# Editing a nanobody against a *Methylophilus* BLUF domain-containing protein

The target is a BLUF domain-containing protein from *Methylophilus*.

Target sequence: MKFVLYTSVLNQEHYDVMAVPAIVRTARTENSIHGITGVLLFDGLNFTQYFEGQEEAVDVLWHNIQRDKRHKNIIVVLTGHQEGRLYDDWGMGYIDISDNEIDIESCISAADFSVDIFKQTISRLDVE

Starting nanobody (numbered sequentially, as is the target): QVQLQESGGGLVQAGGSLRLSCVASGRTFPSAQMVWFRQAPGKERKFVAAIHLGKTMYAESVKGRFTISRDNAKNTVHLQMNSLKPEDTAVYYCHSMNLRTFPHYWGKGTQVTVSS

Modelled complex:
Amino acid sequence: MKFVLYTSVLNQEHYDVMAVPAIVRTARTENSIHGITGVLLFDGLNFTQYFEGQEEAVDVLWHNIQRDKRHKNIIVVLTGHQEGRLYDDWGMGYIDISDNEIDIESCISAADFSVDIFKQTISRLDVE
Amino acid sequence: QVQLQESGGGLVQAGGSLRLSCVASGRTFPSAQMVWFRQAPGKERKFVAAIHLGKTMYAESVKGRFTISRDNAKNTVHLQMNSLKPEDTAVYYCHSMNLRTFPHYWGKGTQVTVSS
């Protein structure tokens, strides 16, 4: 499987009230159909997304994410290939991390950060 | 249900200041995202500023001049508008959304008119 973990910031120049709900709905529906699994986190300003799947599907999605004007300042945290999936059977989970005690920025900046550490860190949160 | 009521609009000369307030009533959410939008005559509603749990975002056109703040005890969000320009003339709307499941609400708006 190929995977991408990235962060980005909501783009205020293309802001509309339904942008975030629309992004979440599309990720849940369209990415599930294309065999993409993962999780999208939002704290009111910052997106953090992990997604995984067949290389061609991941590459198409990643290209579209980079062209999406609803966010900016896209930073790849980790990308690569791994055996199997971290997220079985589901499309895209969504987590509102605004109320959570997790500091995602500190987590992804740690020298020993990995995709497995990322999953362990967010495993205690309620996925919608 | 949540109801939002804006206040503090009016007529001000360019370079002046206004402070808008948005009071939420009903089943309010302390963690709701609160956003100010504005709509100039004949134009679409545009983002001004947002606040969510202390994190703030501003439209580039207002950054450095406007400040959004929140008083959870009073269920009130404020927009401090300094160094006002004629292009800031618009109806200003307050919007609230819970980011978990996305119920959302609009206020009725308050007029801001900046004269040259």
């Amino acid at each position: 499987m190929k995977f991408v973990l990235y962060t980005s910031v909501l783009n205020q120049e293309h802001y509309d009230v339904m942008a975030v709900p629309a992004i979440v709905r599309t990720a849940r529906t369209e990415n599930s159909i294309h065999g993409i699994t993962g999780v999208l986190l939002f704290d009111g300003l910052n997106f953090t997304q992990y997604f995984e799947g067949q290389e061609e599907a991941v590459d198409v999605l990643w290209h579209n994410i980079q062209r999406d004007k609803r966010h900016k300042n896209i930073i790849v945290v980790l990308t690569g290939h791994q055996e199997g999936r971290l997220y079985d059977d589901w499309g895209m989970g969504y987590i509102d991390i605004s109320d959570n005690e997790i500091d995602i920025e500190s987590c992804i900046s740690a020298a020993d950060f990995s995709v497995d550490i990322f999953k362990q860190t967010i495993s205690r949160l309620d996925v919608e | 249900q949540v109801q939002l009521q804006e206040s503090g609009g009016g007529l001000v000369q360019a370079g002046g200041s206004l402070r808008l307030s948005c009071v939420a009533s009903g089943r309010t959410f302390p963690s709701a995202q609160m956003v100010w939008f504005r709509q100039a005559p004949g134009k679409e509603r545009k983002f001004v500023a947002a606040i969510h749990l202390g994190k703030t975002m501003y439209a580039e056109s207002v950054k450095g001049r406007f400040t959004i703040s929140r008083d959870n005890a009073k269920n009130t969000v404020h927009l401090q508008m300094n160094s006002l320009k004629p292009e800031d003339t618009a109806v200003y709307y307050c919007h609230s959304m819970n980011l978990r499941t996305f119920p959302h609400y609009w206020g009725k708006g308050t007029q801001v008119t900046v004269s040259s």

All structures and binding outcomes described here are computed predictions, not measurements.

## Trial 1: S31Q, F102Y, H104L

By the model's reckoning, this variant is a much weaker binder than the starting design, which remains the template for further edits. In the template's CDR3, Phe102 rests against target Val20, Pro21, Val24 and Tyr94, and His104 against target Met18. Ser31 in CDR1 only grazes the target. The variant has no reliable pose, but a hydroxyl added at 102 plausibly suits that largely nonpolar patch poorly.

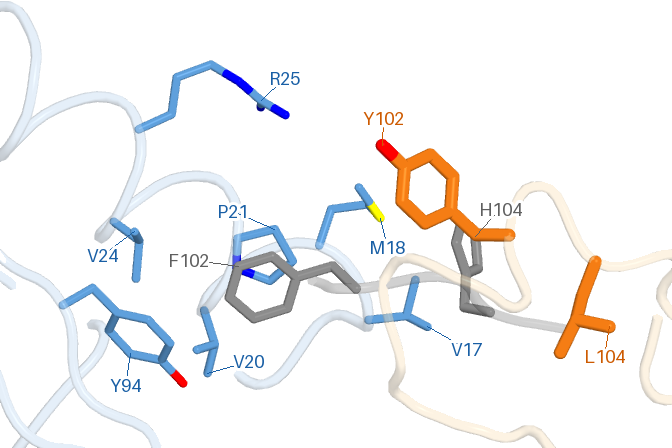
F102Y and H104L overlaid on the template's pose near target Met18, Val20, Pro21 and Tyr94, with old side chains gray, new ones orange and target residues blue. Throughout, dashed lines are the polar contacts of just the one model drawn; only those that persist from model to model count as bonds in the text.

## Trial 2: Y58R, M97L

All told, this variant is predicted to bind more weakly, and it is set aside. Leucine at CDR3 position 97 keeps methionine's contact with target Pro21, while arginine at CDR2 position 58 loses tyrosine's faint touch on target Gln12. Elsewhere, binder Val35 gains target Val17, and binder Arg100 stops packing against target Glu128. These small shifts do not clearly explain the decline.

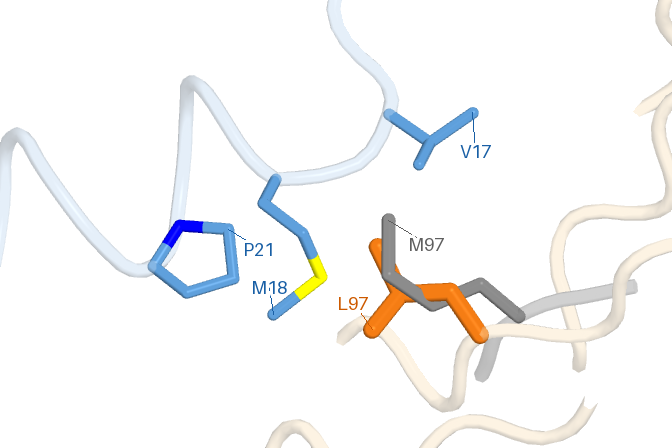
M97L beside target Val17, Met18 and Pro21.

## Trial 3: Q33Y, M57L

Following these edits, the complex shows severely impaired predicted binding, so the template stands. Binder Gln33 in CDR1 hydrogen-bonds to target Tyr15, and Met57 in CDR2 lies against target Leu10, Gln12 and Leu45. A bulky ring may crowd the first site, and branched leucine may fit the second less well, but no dependable pose is available to check either idea.

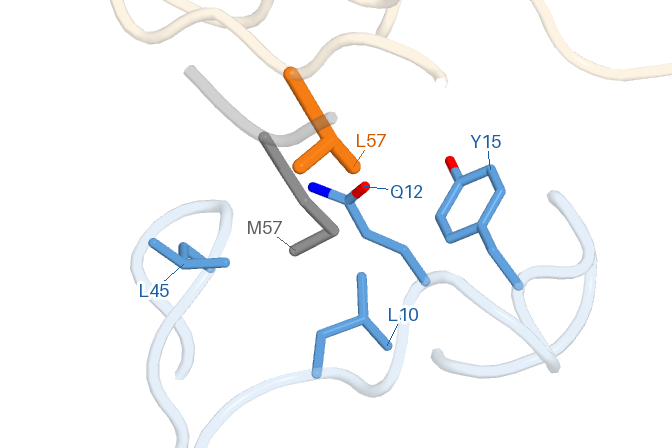
M57L beside target Leu10, Gln12, Tyr15 and Leu45.

## Trial 4: M57F, L99P, F102Y

Introducing these edits gives a decline in predicted binding, and none is kept. In the template, CDR3 Leu99 packs against target Phe42 and makes a backbone hydrogen bond to target Tyr94. Proline has no amide hydrogen and restricts the backbone, so it could disturb this arrangement. The aromatic replacements at binder positions 57 and 102 may also contribute, and the pose is uncertain.

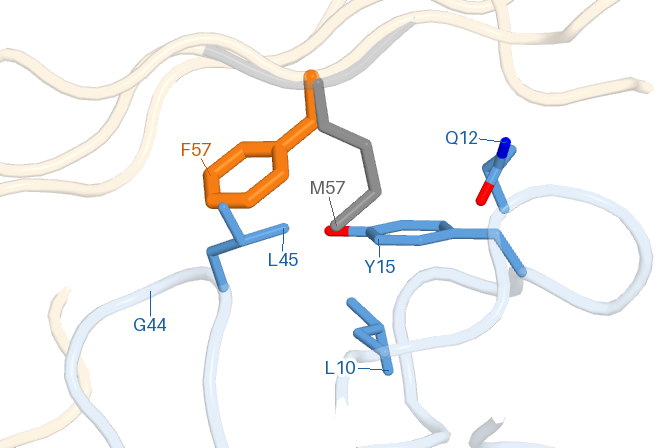
M57F overlaid on the template's pose near target Leu10, Gln12, Tyr15 and Leu45.

## Trial 5: L53M, F102Y

Next to the template, this variant is predicted to bind far worse, and it is dropped. CDR2 Leu53 normally contacts target Ser98 and Asp99, and the model cannot place the edited binder with confidence. F102Y has now appeared in three unfavorable variants, which casts suspicion on its hydroxyl, although it has always had companion edits.

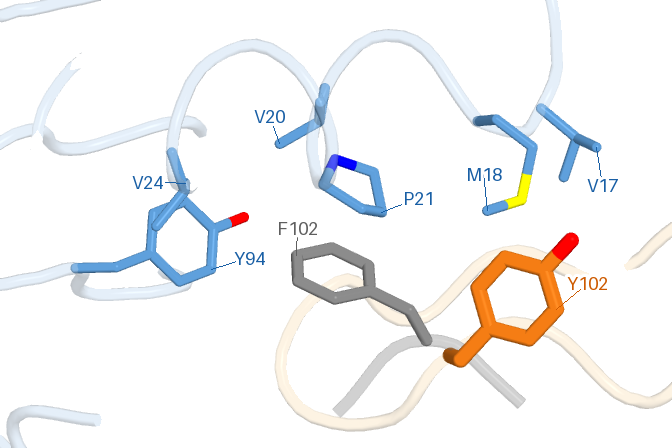
F102Y beside target Val20, Pro21, Val24 and Tyr94.

## Trial 6: Q33W, M57L, H104S

Following these edits, the binder is expected to hold the target much less tightly, and the template is retained. Tryptophan needs far more room than binder Gln33 beside target Tyr15, while serine at 104 may be too short to reach target Met18. M57L again alters the contact with target Leu45 and its neighbors. Without a credible pose, these remain inferences.

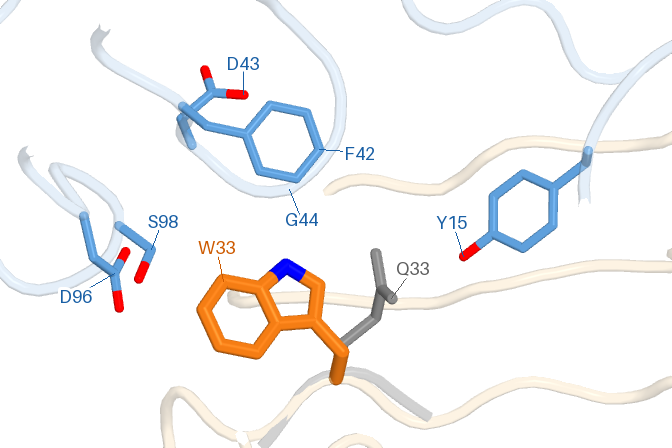
Q33W overlaid on the template's pose near target Tyr15, Phe42 and Gly44.

## Trial 7: Q33E, A59Y, H95W

The model rates this variant a far weaker binder, so it is not pursued. Binder His95 in CDR3 contacts target Val17, and Ala59 in CDR2 just brushes target Glu13. Both become large aromatics that may not fit, while glutamate puts a charge where binder Gln33 meets target Tyr15. No convincing pose emerges to distinguish these effects.

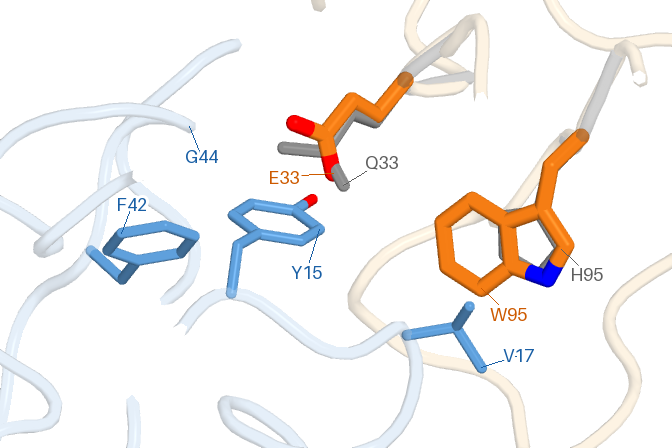
Q33E and H95W overlaid on the template's pose near target Tyr15, Val17 and Phe42.

## Trial 8: K55L, L99V

Overall, this variant is predicted to bind much more weakly and is discarded. CDR2 Lys55 forms a salt bridge with target Asp43, which leucine cannot do. Valine at binder position 99 is shorter than leucine and may fall short of target Phe42. Either change could account for the loss of a well-defined pose.

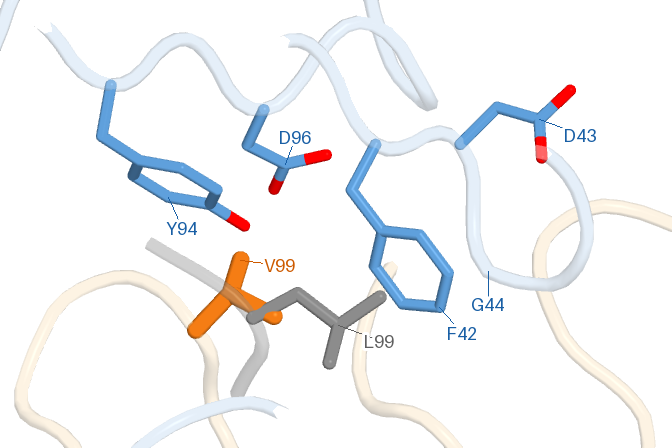
L99V overlaid on the template's pose near target Phe42, Tyr94 and Asp96.

## Trial 9: L99E, F102H

With these edits, the modelled complex shows greatly impaired binding, leaving the template unchanged. Both make hydrophobic CDR3 residues more polar. Glutamate would sit by target Phe42 and near acidic Asp96, and histidine would face the target helix carrying Val20, Pro21 and Val24. Burying polar groups there is probably costly, though the pose is unresolved.

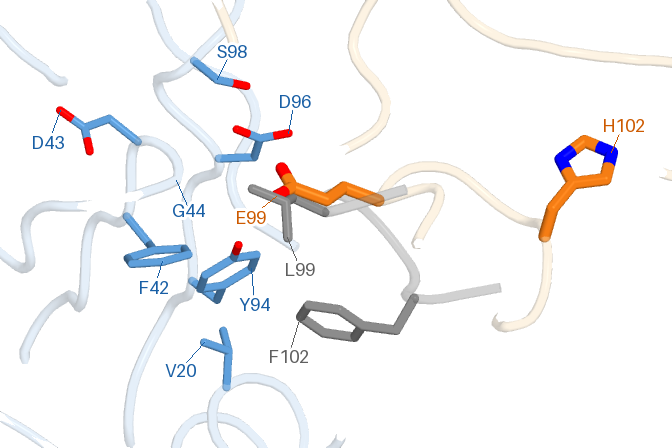
L99E and F102H overlaid on the template's pose near target Val20, Phe42, Tyr94 and Asp96.

## Trial 10: H52N, A59L, R100V

These edits bring a steep decline in predicted binding and are not carried forward. CDR3 Arg100 forms salt bridges with target Asp126 and Glu128, which valine cannot replace. CDR2 His52 contacts target Gly44 and hydrogen-bonds to target Ser98, and the smaller asparagine may not do both. Leucine adds bulk near target Glu13. The pose is too uncertain to apportion the loss.

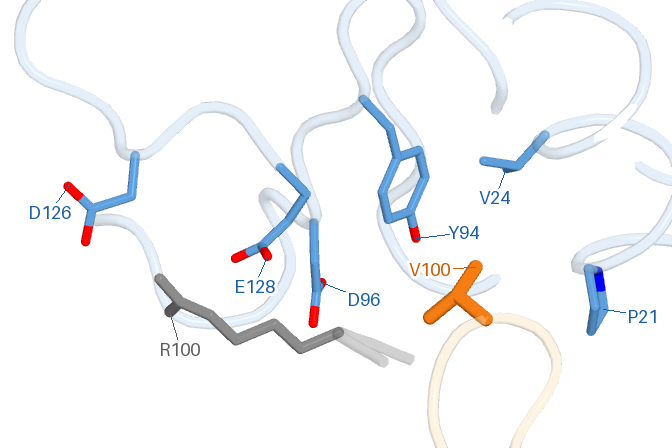
R100V overlaid on the template's pose near target Tyr94, Asp126 and Glu128.

## Trial 11: R100Q, F102W

Compared with the template, this variant binds far worse in the prediction and is set aside. Glutamine keeps binder position 100 polar but removes the charge that complements target Asp126 and Glu128. Tryptophan keeps 102 aromatic but may be too large for the site by target Val20 and Pro21. The model finds no trustworthy pose.

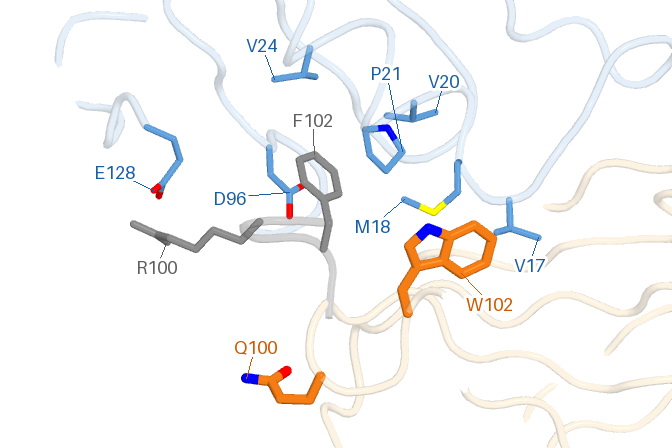
R100Q and F102W overlaid on the template's pose near target Val20, Pro21, Val24 and Glu128.

## Trial 12: S31T, H52R

Following these edits, the binder is expected to hold the target much more tightly, and it becomes the template. Binder His52 contacted target Gly44 and Ser98. Arg52 instead forms a salt bridge with target Asp96, packs against target Asp43 and hydrogen-bonds to the backbone of target Asp43 and Ile97. Binder Lys55 also gains a salt bridge with target Asp99.

Arginine's length, charge and hydrogen-bond donors suit this acidic surface. Binder Thr31 makes no consistent contact, so H52R is the likelier cause, although the edits are not separated.

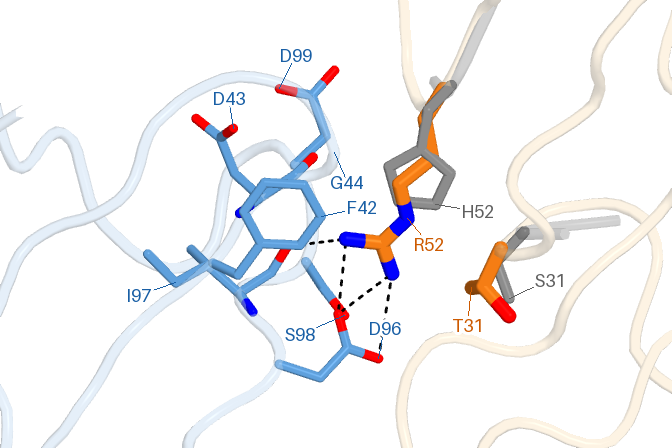
H52R and S31T with target Asp43, Asp96, Ile97, Ser98 and Asp99.

## Trial 13: G54D, H104Q

By the model's estimate, this variant is a much weaker binder than the new template, which stays in place. CDR2 Gly54 has no persistent target contact, but aspartate could constrain the loop or add unwelcome charge near the acidic surface. Glutamine removes the ring that binder His104 lays against target Met18. No reliable pose shows which matters.

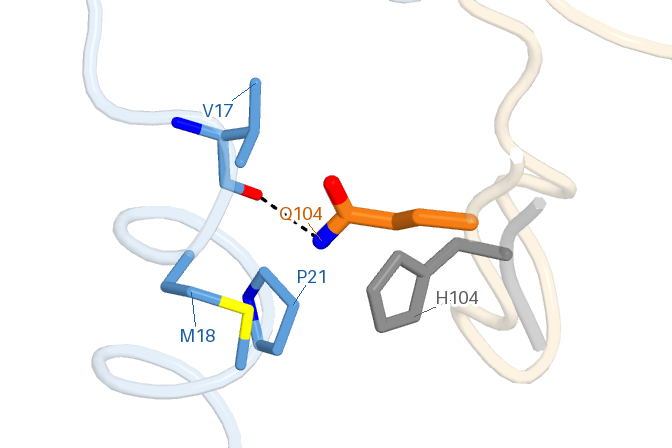
H104Q beside target Val17, Met18 and Pro21.

## Trial 14: R52H, M57L, H104N

Taken together, these edits are predicted to weaken binding greatly, and they are not adopted. Histidine at binder position 52 hydrogen-bonds to target Ser98 but gives up arginine's backbone hydrogen bonds and its salt bridge with target Asp96. Binder Leu57 keeps target Gln12 and Leu45 but loses Leu10 and Tyr15, and binder Asn104 only skims target Met18.

Binder Lys55 also loses its salt bridge with target Asp99, and Arg100 its packing against target Glu128. The result supports a role for Arg52 without isolating it.

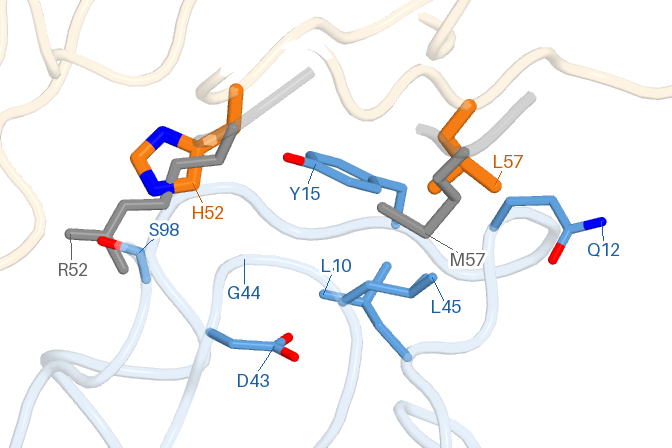
R52H and M57L with target Leu10, Gln12, Tyr15, Asp43, Leu45 and Ser98.

## Trial 15: K55Y, M57K, L99Y

After these edits, the complex shows sharply impaired predicted binding, and the template holds. Tyrosine at 55 cannot keep lysine's salt bridge with target Asp99. Lysine at 57 brings charge toward target Leu10 and Leu45, and tyrosine at 99 may crowd target Phe42. Each is a plausible penalty, but the pose is indeterminate.

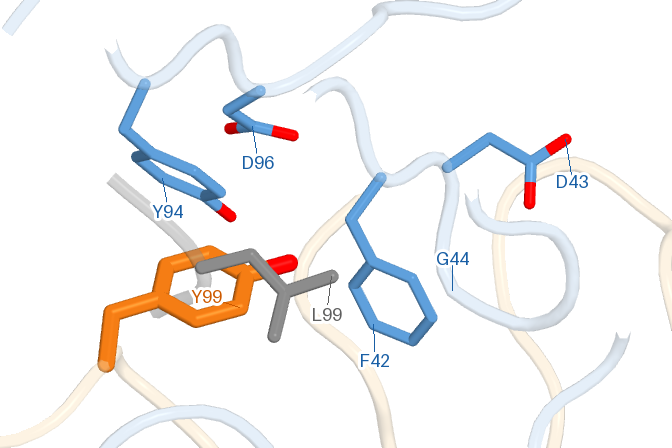
L99Y overlaid on the template's pose near target Phe42, Tyr94 and Asp96.

## Trial 16: V35I, L99N

Introducing this pair produces a large drop in predicted binding, so neither edit is kept. CDR1 Val35 lightly touches target Tyr15, and isoleucine enlarges it only modestly. Asparagine is near leucine in size but polar, which probably suits target Phe42 poorly. The variant cannot be placed confidently enough to confirm this.

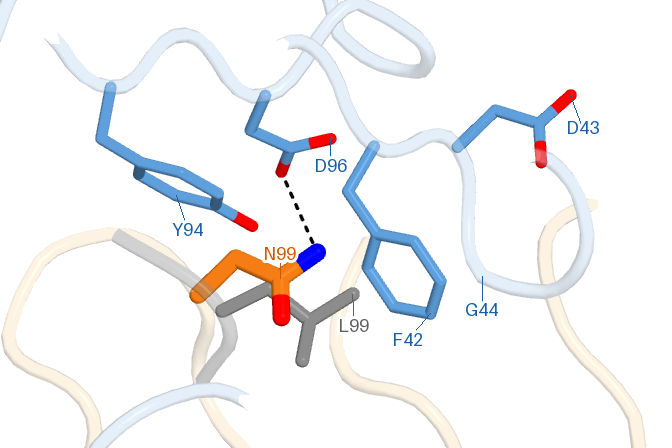
L99N beside target Phe42, Tyr94 and Asp96.

## Trial 17: M97L, L99M, F102W

Relative to the template, this variant is predicted to bind far worse and is dropped. Binder Met97 contacts target Val17 and Pro21, Leu99 contacts target Phe42, and Phe102 lies against the target helix. All three positions stay hydrophobic, yet no dependable pose remains. This suggests that CDR3 needs particular shapes as well as nonpolar character.

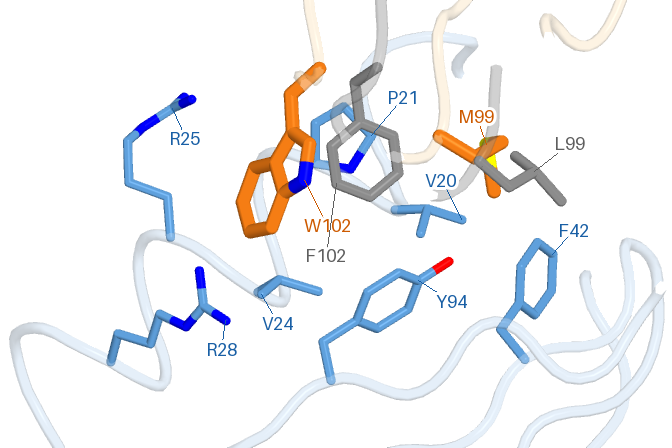
F102W and L99M with target Val20, Pro21, Val24, Phe42 and Tyr94.

## Trial 18: Q33L, Y58E, N98D

Following these edits, the binder is expected to hold the target more tightly, and it becomes the template. Binder Leu33 only grazes target Tyr15 and Gly44, giving up glutamine's hydrogen bonds to both, so those bonds appear dispensable. Binder Glu58 makes a backbone hydrogen bond to target Gln12, which tyrosine merely brushed. CDR3 position 98 has no lasting contact before or after.

Binder Thr31 and Arg52 gain packing against target Ser98, while binder Lys55 loses its salt bridge with target Asp99 and Met57 loses target Tyr15. A small resettling of the interface may help, but these mixed changes do not identify the responsible edit.

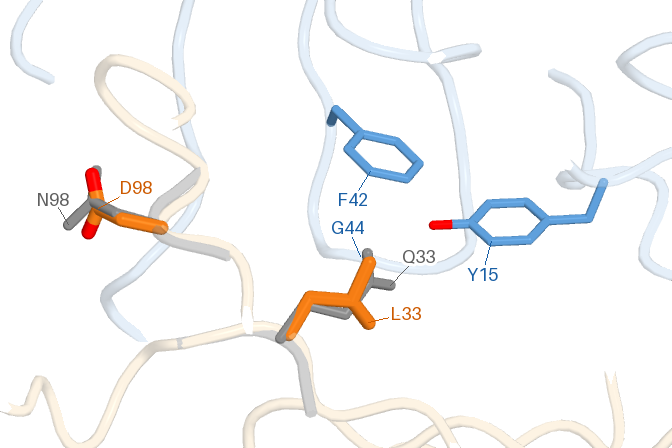
Q33L and N98D with target Tyr15, Phe42 and Gly44.

## The final design

The best design carries S31T, Q33L, H52R, Y58E and N98D. It is predicted to bind far better than the starting nanobody, and its interface is modelled with confidence.

Final sequence: QVQLQESGGGLVQAGGSLRLSCVASGRTFPTALMVWFRQAPGKERKFVAAIRLGKTMEAESVKGRFTISRDNAKNTVHLQMNSLKPEDTAVYYCHSMDLRTFPHYWGKGTQVTVSS

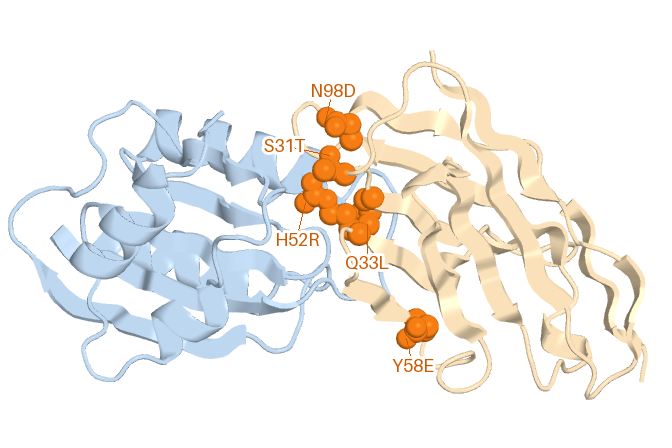
The whole final complex, with the target pale blue, the binder pale orange and the side chains that differ from the start as orange spheres.

## What this target wants from a binder

The predictions favor positive charge facing the target's acidic residues. Binder Arg52 pairs with target Asp96 and bonds to the nearby backbone, and binder Arg100 pairs with target Glu128. Binder Lys55 is also worth keeping, although its salt bridges vary between designs.

They also favor closely fitted hydrophobic side chains: binder Phe102 against target Val20, Pro21, Val24 and Tyr94, Leu99 against target Phe42, and Met97 against target Pro21. Every variant altering these positions fares worse, even with conservative replacements.

Along the target's Gln12 to Met18 loop, the favored design keeps binder Met57, His95 and His104, along with framework Phe37, Phe47 and Trp106. Binder Glu58 and Glu60 hydrogen-bond to the same loop. Position 33 accepts leucine, whereas variants with an aromatic residue or glutamate there fare poorly.

The predictions argue against neutralizing binder Arg52, Lys55 or Arg100, adding polarity or bulk at 99 and 102, and replacing Met57 or His104. Because every trial combines edits, these preferences are inferred from patterns across variants.